Scientist: The target is an HTH luxR-type domain-containing protein from Hyphomicrobiales.

Target sequence: MCALLTLNVLAPKPGPPAAILAKTFRLTPAEAKLACIIARGASPEIAARELKISREMARNQLKSVFAKTDTHRQSELVALLLQVV

Starting antibody Fv: VH: EVQLQESGPSLVKPSQTLSLTCSVTGDTIRLRKWSWIRKFPGNKLEYMGYIDFNDKTEYHPSLKSRISITRDTSKNQYYLQLNSVTTEDTATYYCASGMLSVWGAGTTVTVSS VL: DIVLTQSPATLSVTPGDSVSLSCRASQSVDDDLHWYQQKSHESPRLLIKYASTRASGIPSRFSGSGSGTDFTLSINSVETEDFGMYFCQQDYSFPFTFGGGTKLEIK

Here is the predicted structure of the unmutated complex.
Amino acid sequence: MCALLTLNVLAPKPGPPAAILAKTFRLTPAEAKLACIIARGASPEIAARELKISREMARNQLKSVFAKTDTHRQSELVALLLQVV
Amino acid sequence: EVQLQESGPSLVKPSQTLSLTCSVTGDTIRLRKWSWIRKFPGNKLEYMGYIDFNDKTEYHPSLKSRISITRDTSKNQYYLQLNSVTTEDTATYYCASGMLSVWGAGTTVTVSS
Amino acid sequence: DIVLTQSPATLSVTPGDSVSLSCRASQSVDDDLHWYQQKSHESPRLLIKYASTRASGIPSRFSGSGSGTDFTLSINSVETEDFGMYFCQQDYSFPFTFGGGTKLEIK
């Protein structure tokens, strides 16, 4: 479930649920949670804080997500994840 | 499991257009980046270019004037077109997934009179 | 273009030996350096991604290390099925490039 509400006035476009991302790209549950956070525009540092993991662990998980989605940059990943239906 | 298979002519005459098809089974091509690579005699590999989920392409600068990569998601295929070939285009051509984790079997193309 | 230089060009070993293959980049590629194996009459196979992470199904005798410009692929106790070509590849900056390869052959 990638539906996140922020305290800002932004109404983020709902992303696909984490379960769908996991199935589509064969992500682990942890990778799918990371992907959901990244999909709303969060930095890897913010994602690490939300997941309560080290910056290095978040970076390694993001690299695994890049490999499994065939993307090379976060902007490419975000654009891809928003096309999953 | 995802599998890729190249198809096309094994012999092309100089100045003609080389056209290859990559047929993908085991998953849709829609949400991925797809690549063409070639291996010259002498074991030199060249990354030729890719097409992504938005039909965006990037091509090796030396090929940019002659290369086209396209896809047809309804057939689950993507394509290489290389115009104005010379004998220096003789190589084994591979299709591969965008992170080069899955490769086709390869097809050898000879450019000769 | 980022040039990847592999050494040695050929490595002749007996099964059971341990070996290291070098890949050196002309400029930093961070850890966006990947290793492939290609045996005779086969297509390339991904061994190591991001310098040090084994791809799924790759035996633990294969390991990678390095970052920036200097990278090493190590094979602990070479098996007969390991003979063939090994290539490094960078996808840090387009155009993506491959090294010239190291041939691992039986002594």

Colleague: All structures and binding changes here are computed predictions, not observations.

Scientist: Numbering sequentially along the heavy chain (HC) and light chain (LC), I'm worried HC phenylalanine 53 to leucine might wreck binding. Should I be?

Colleague: Yes, predicted binding falls sharply. In CDR-H2, HC Phe53 rests against the target's Ala79, Leu80 and Gln83. With leucine, no reliable complex emerges, suggesting this helical patch needs more than a smaller hydrophobic side chain.

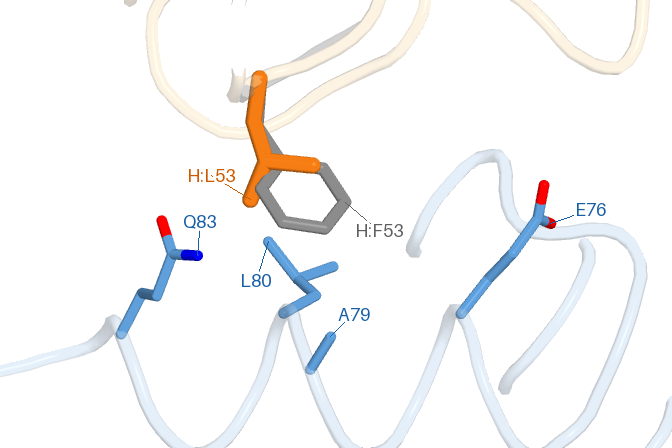
HC phenylalanine 53 to leucine beside target Ala79, Leu80 and Gln83, with the old side chain gray, the new orange and the target blue. Throughout, dashed lines are the polar contacts of just the one model drawn; some don't hold up in repeat predictions, and the text doesn't count them.

Scientist: I only have budget for improvements. Does combining HC leucine 31 to phenylalanine, HC phenylalanine 53 to tyrosine and LC aspartate 91 to glutamate qualify?

Colleague: It doesn't; predicted binding goes down. HC Leu31 in CDR-H1 nestles against target Phe25 and Leu80, while LC Asp91 in CDR-L3 hydrogen-bonds to target His72. Every substitution adds bulk, so crowding is possible, but the variant's placement is uncertain.

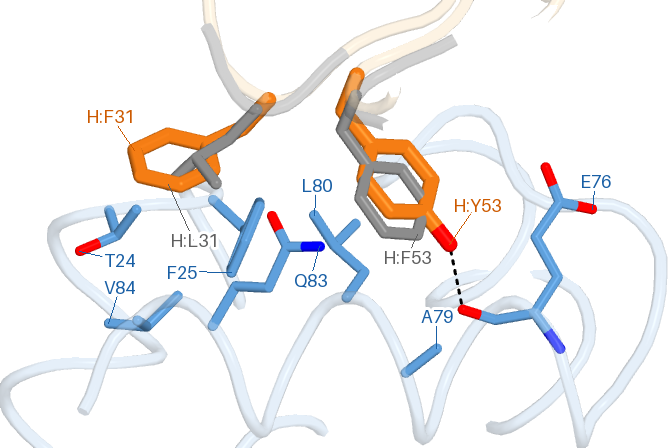
HC leucine 31 to phenylalanine and phenylalanine 53 to tyrosine near target Phe25 and Leu80.

Scientist: Can you tell me whether HC arginine 32 to methionine improves or worsens binding?

Colleague: It worsens it greatly in the prediction. This CDR-H1 arginine forms a salt bridge with target Asp70 and a hydrogen bond to the target's Lys68 backbone. Methionine can supply neither, which may explain why no dependable pose remains.

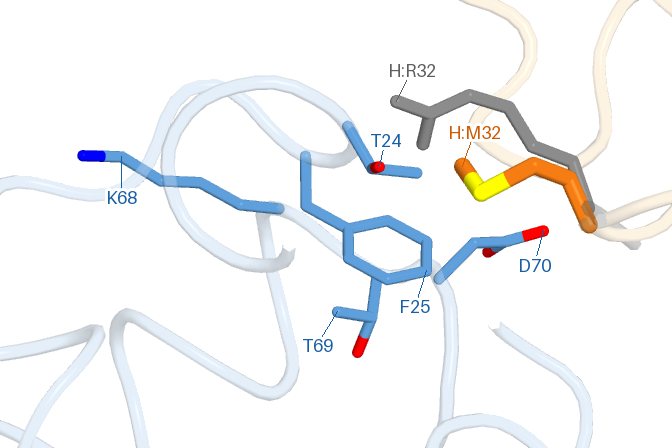
HC arginine 32 to methionine near target Lys68 and Asp70.

Scientist: Should I worry about HC leucine 31 to aspartate, HC glycine 98 to tyrosine and LC aspartate 31 to asparagine together?

Colleague: Yes, binding is predicted to be much weaker. This puts charge against a hydrophobic patch, adds a ring where CDR-H3 skims target Asp70 and His72, and neutralizes CDR-L1's partner for target Arg59 and Lys63. With no trustworthy pose, any could be responsible.

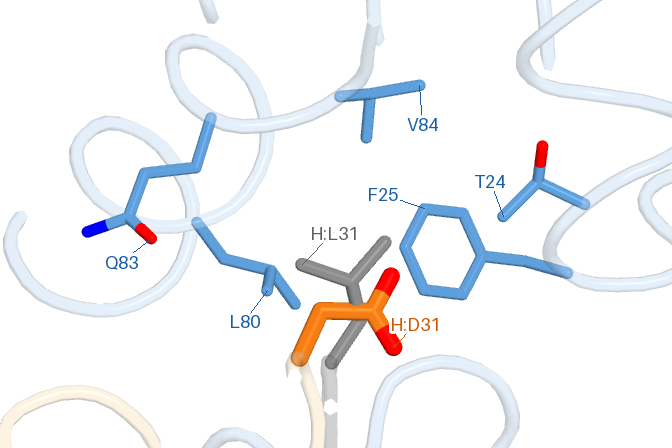
HC leucine 31 to aspartate, overlaid on the earlier pose near target Phe25 and Leu80.

Scientist: Would HC serine 97 to asparagine, LC aspartate 31 to glutamate and LC tyrosine 50 to arginine earn a place in my budget?

Colleague: They would; predicted binding goes up, making this the working design. The contacts don't explain why. HC Asn97 in CDR-H3 and LC Glu31 hold no lasting contact, and LC Arg50 in CDR-L2 trades packing on target Lys63 for a nearby like charge. The antibody shifts: HC Arg32 leaves target Lys68 and Asp70 for the Thr24 backbone, HC Lys33 hydrogen-bonds to the target's Asp70 backbone, and HC Leu31 reaches target Gln83.

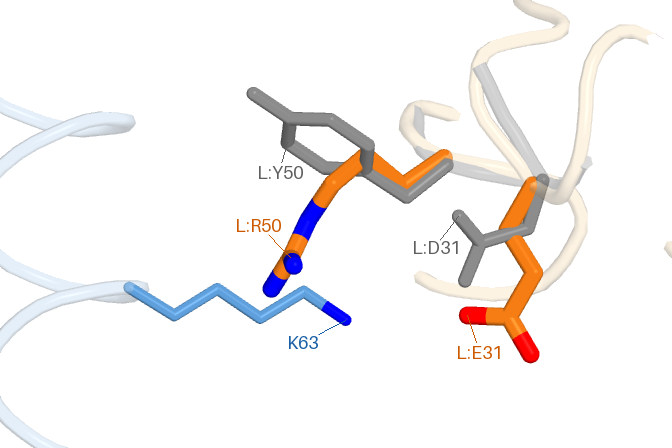
LC tyrosine 50 to arginine and aspartate 31 to glutamate near target Lys63, with the old binder overlaid on the new pose.

Scientist: Does returning LC glutamate 31 to aspartate help or hurt?

Colleague: Neither; the prediction looks about neutral. Aspartate regains a salt bridge with target Lys63, but an exposed ion pair may barely repay the cost of shedding water. The working design keeps glutamate.

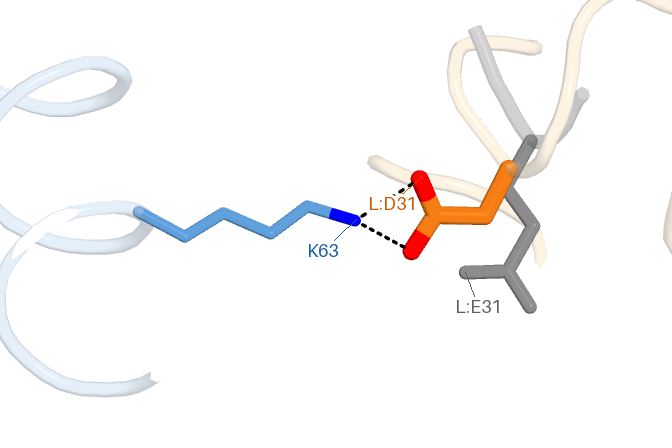
LC glutamate 31 to aspartate beside target Lys63.

Scientist: Might HC leucine 31 to isoleucine, phenylalanine 53 to threonine and glycine 98 to asparagine wreck binding?

Colleague: Yes, the predicted loss is large, with no convincing pose. HC Leu31 and Phe53 jointly cover target Leu80 and Gln83. Different branching and a missing ring could spoil that fit, though adding a side chain near target Asp70 may also matter.

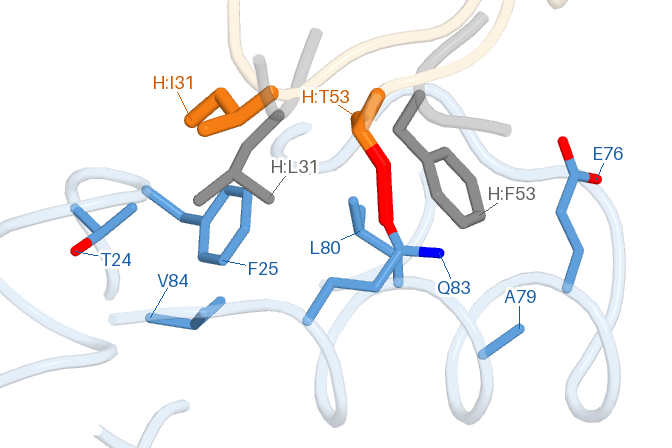
HC leucine 31 to isoleucine and phenylalanine 53 to threonine around target Leu80 and Gln83.

Scientist: Are HC arginine 32 to lysine, lysine 33 to leucine and glycine 98 to glutamine worth paying for?

Colleague: No, predicted binding drops steeply and the pose is unresolved. HC Lys33 in CDR-H1 pairs with target Glu76 and hydrogen-bonds to the Asp70 backbone, neither of which a leucine side chain can do. That is a plausible cause, though the other substitutions aren't tested separately.

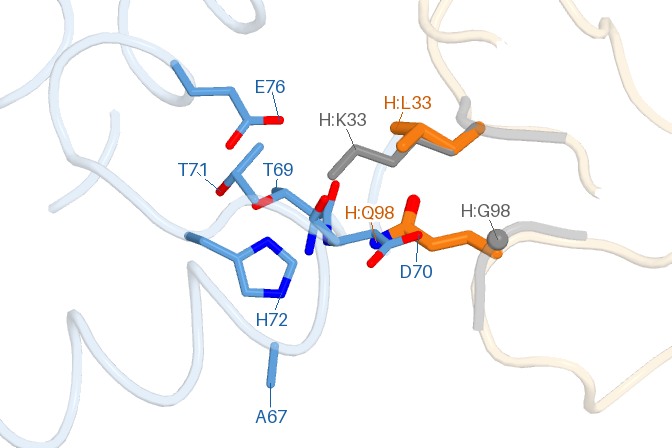
HC lysine 33 to leucine and glycine 98 to glutamine, overlaid on the earlier pose near target Asp70 and Glu76.

Scientist: Which way does binding go with HC lysine 33 to arginine, phenylalanine 53 to leucine and methionine 99 to arginine?

Colleague: Far down, by prediction, with no reliable placement. HC Lys33 and CDR-H3's Met99 both lie against target Asp70, where arginine seems chemically reasonable. But HC Leu53 was already damaging alone, so this round says little about either arginine.

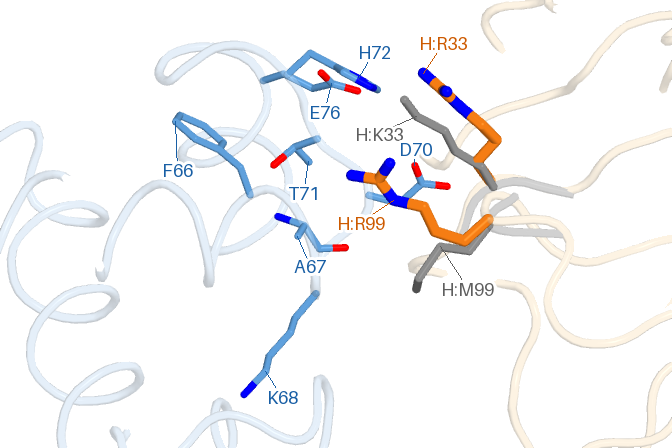
HC methionine 99 to arginine and lysine 33 to arginine, overlaid on the earlier pose near target Asp70 and His72.

Scientist: I'm uneasy about HC arginine 30 to histidine, leucine 31 to phenylalanine and aspartate 52 to asparagine. Should I be?

Colleague: Yes, expected binding is far poorer, and the complex is uncertain. Neutralizing HC Asp52 in CDR-H2 should ease repulsion from target Glu76. However, histidine may not reach the target's Gln83 backbone as HC Arg30 does, and phenylalanine may crowd target Phe25 and Leu80.

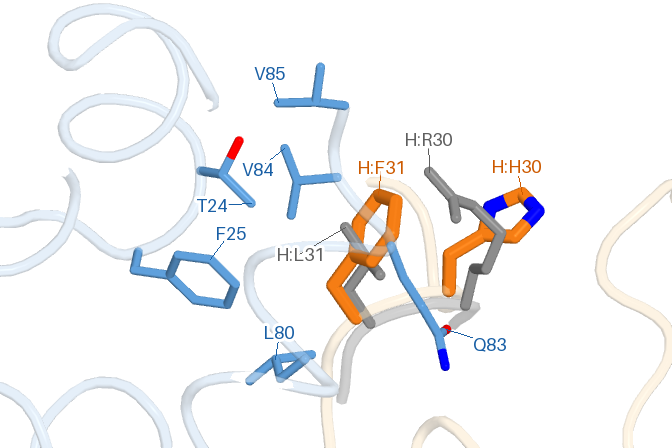
HC leucine 31 to phenylalanine and arginine 30 to histidine near target Phe25, Leu80 and Gln83.

Scientist: Does HC arginine 30 to serine alone qualify for funding?

Colleague: It doesn't; modelled binding declines. The CDR-H1 arginine's hydrogen bond to the target's Gln83 backbone disappears, and serine finds no lasting partner, probably because it is too short.

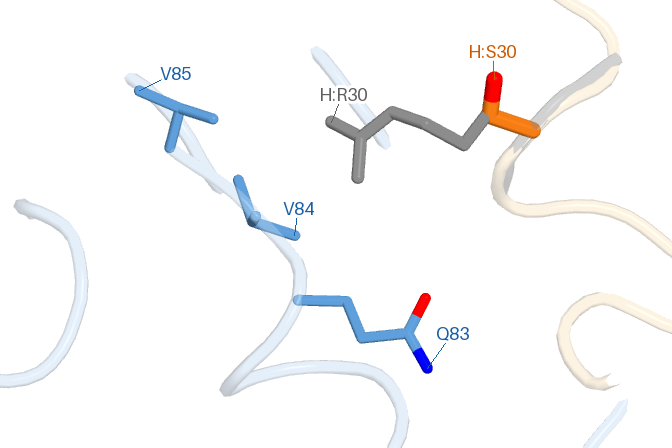
HC arginine 30 to serine near target Gln83 and Val84.

Scientist: Does returning LC arginine 50 to tyrosine improve or worsen binding?

Colleague: It improves predicted binding and joins the working design. Tyrosine lies against target Lys63, likely replacing repulsion with useful packing. The antibody shifts again: HC Arg32 recovers target Lys68 and Asp70, and HC Lys33 hydrogen-bonds to target His72, while HC Arg30 and Leu31 release target Gln83. So the earlier gain probably came despite LC Arg50.

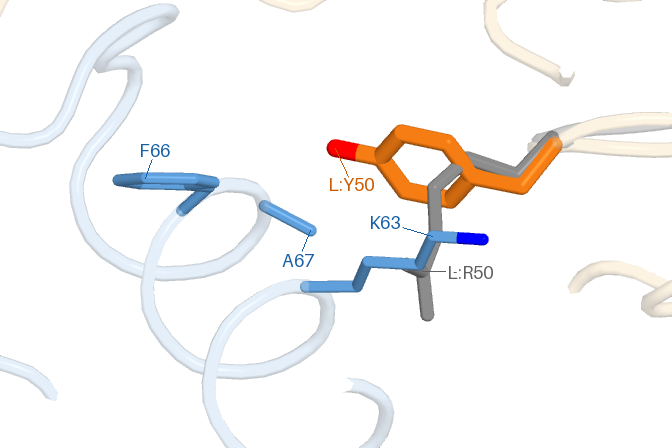
LC arginine 50 to tyrosine near target Lys63, with the old binder overlaid on the new pose.

Scientist: Should HC arginine 30 to leucine, HC phenylalanine 53 to tyrosine and LC phenylalanine 96 to serine concern me?

Colleague: Yes, predicted binding worsens greatly, leaving no credible pose. HC Arg30 has no stable partner now, so I suspect the others. Serine removes the CDR-L3 ring against target His72, and tyrosine brings a hydroxyl to the largely nonpolar patch at target Ala79 and Leu80.

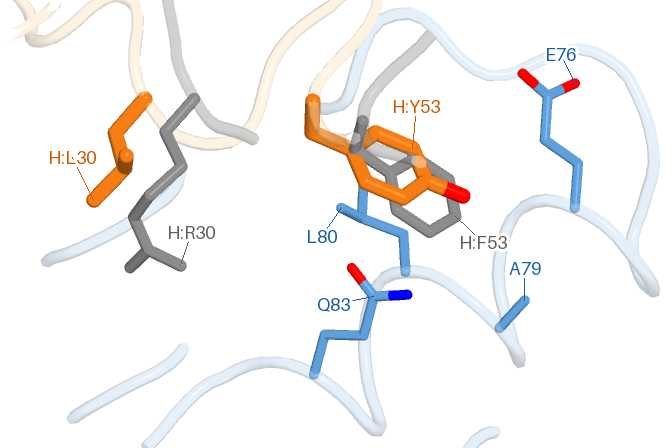
HC phenylalanine 53 to tyrosine and arginine 30 to leucine, with target Ala79, Leu80 and Gln83.

Scientist: Do HC aspartate 27 to glutamate, aspartate 52 to tyrosine and methionine 99 to asparagine make the budget?

Colleague: They don't; computed binding falls a long way. HC Tyr52 gains a hydrogen bond to the target's Thr69 backbone and packs against Asp70, Thr71 and Glu76. But HC Asn99 only grazes target Asp70, giving up methionine's backbone hydrogen bond there and its packing on Ala67 and His72. HC Arg32 loses its salt bridge, HC Lys33 loses target His72, and CDR-H1's Glu27 loses a faint contact with target Arg26. The losses apparently outweigh the gains.

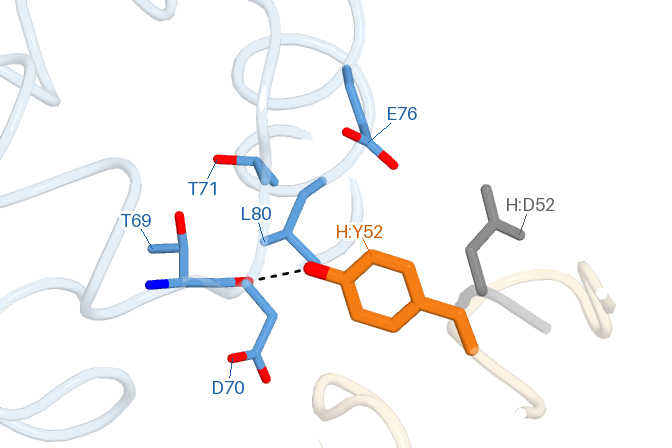
HC aspartate 52 to tyrosine near target Thr69, Asp70, Thr71 and Glu76.

Scientist: Is binding better or worse with HC asparagine 54 to arginine, HC methionine 99 to arginine and LC glutamate 31 to aspartate?

Colleague: Better, in the prediction, and these are carried forward. HC Arg99 keeps methionine's contacts and adds a hydrogen bond to the target's Thr71 backbone. HC Arg54 in CDR-H2 gives up a hydrogen bond to target Gln83 and only brushes the helix. LC Asp31 preserves the salt bridges to target Arg59 and Lys63, and LC Tyr50 gains a hydrogen bond to that lysine's backbone. HC Arg99 is a plausible contributor, but it isn't isolated.

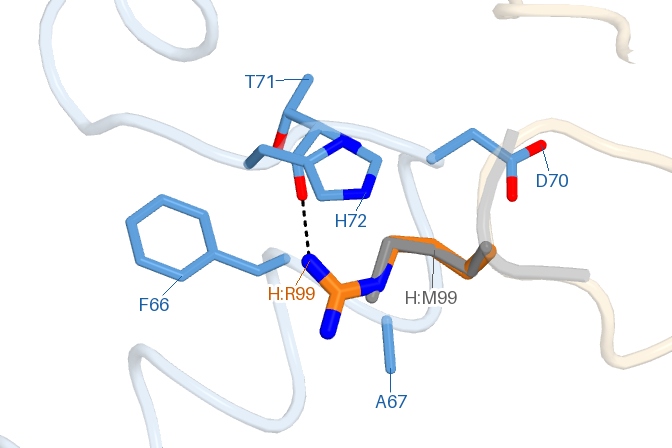
HC methionine 99 to arginine near target Ala67, Asp70, Thr71 and His72.

Scientist: Which design is best overall?

Colleague: This one, predicted to bind far better than the start, with a confidently modelled interface. It differs by HC Arg54, Asn97 and Arg99, and HC Asn97 now hydrogen-bonds to target Asp70.

Final sequence: VH: EVQLQESGPSLVKPSQTLSLTCSVTGDTIRLRKWSWIRKFPGNKLEYMGYIDFRDKTEYHPSLKSRISITRDTSKNQYYLQLNSVTTEDTATYYCANGRLSVWGAGTTVTVSS VL: DIVLTQSPATLSVTPGDSVSLSCRASQSVDDDLHWYQQKSHESPRLLIKYASTRASGIPSRFSGSGSGTDFTLSINSVETEDFGMYFCQQDYSFPFTFGGGTKLEIK

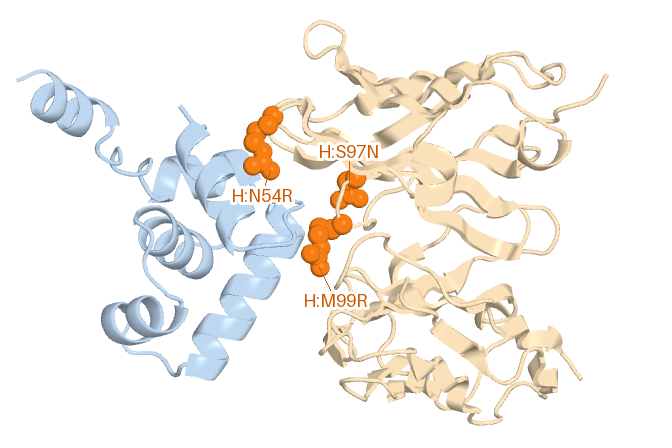
The whole final complex, with the target pale blue, the binder pale orange and side chains differing from the start as orange spheres.

Scientist: So what does this target want?

Colleague: The predictions favor hydrophobic cover over the target's Phe25, Ala79 and Leu80, from HC Leu31 and especially the ring of HC Phe53. Around target Asp70, His72 and Glu76, they favor long, positive hydrogen-bond donors at HC 32, 33 and 99, with LC Asp91 and Phe96 against the histidine. Near target Arg59 and Lys63, they favor tyrosine at LC 50 and accept either acid at LC 31.

They argue against leucine at HC 53, removing HC Arg32's charge, or placing arginine at LC 50. Reshaping HC Leu31, enlarging HC Gly98 and shortening HC 99 also look risky, though that evidence comes only from combined substitutions.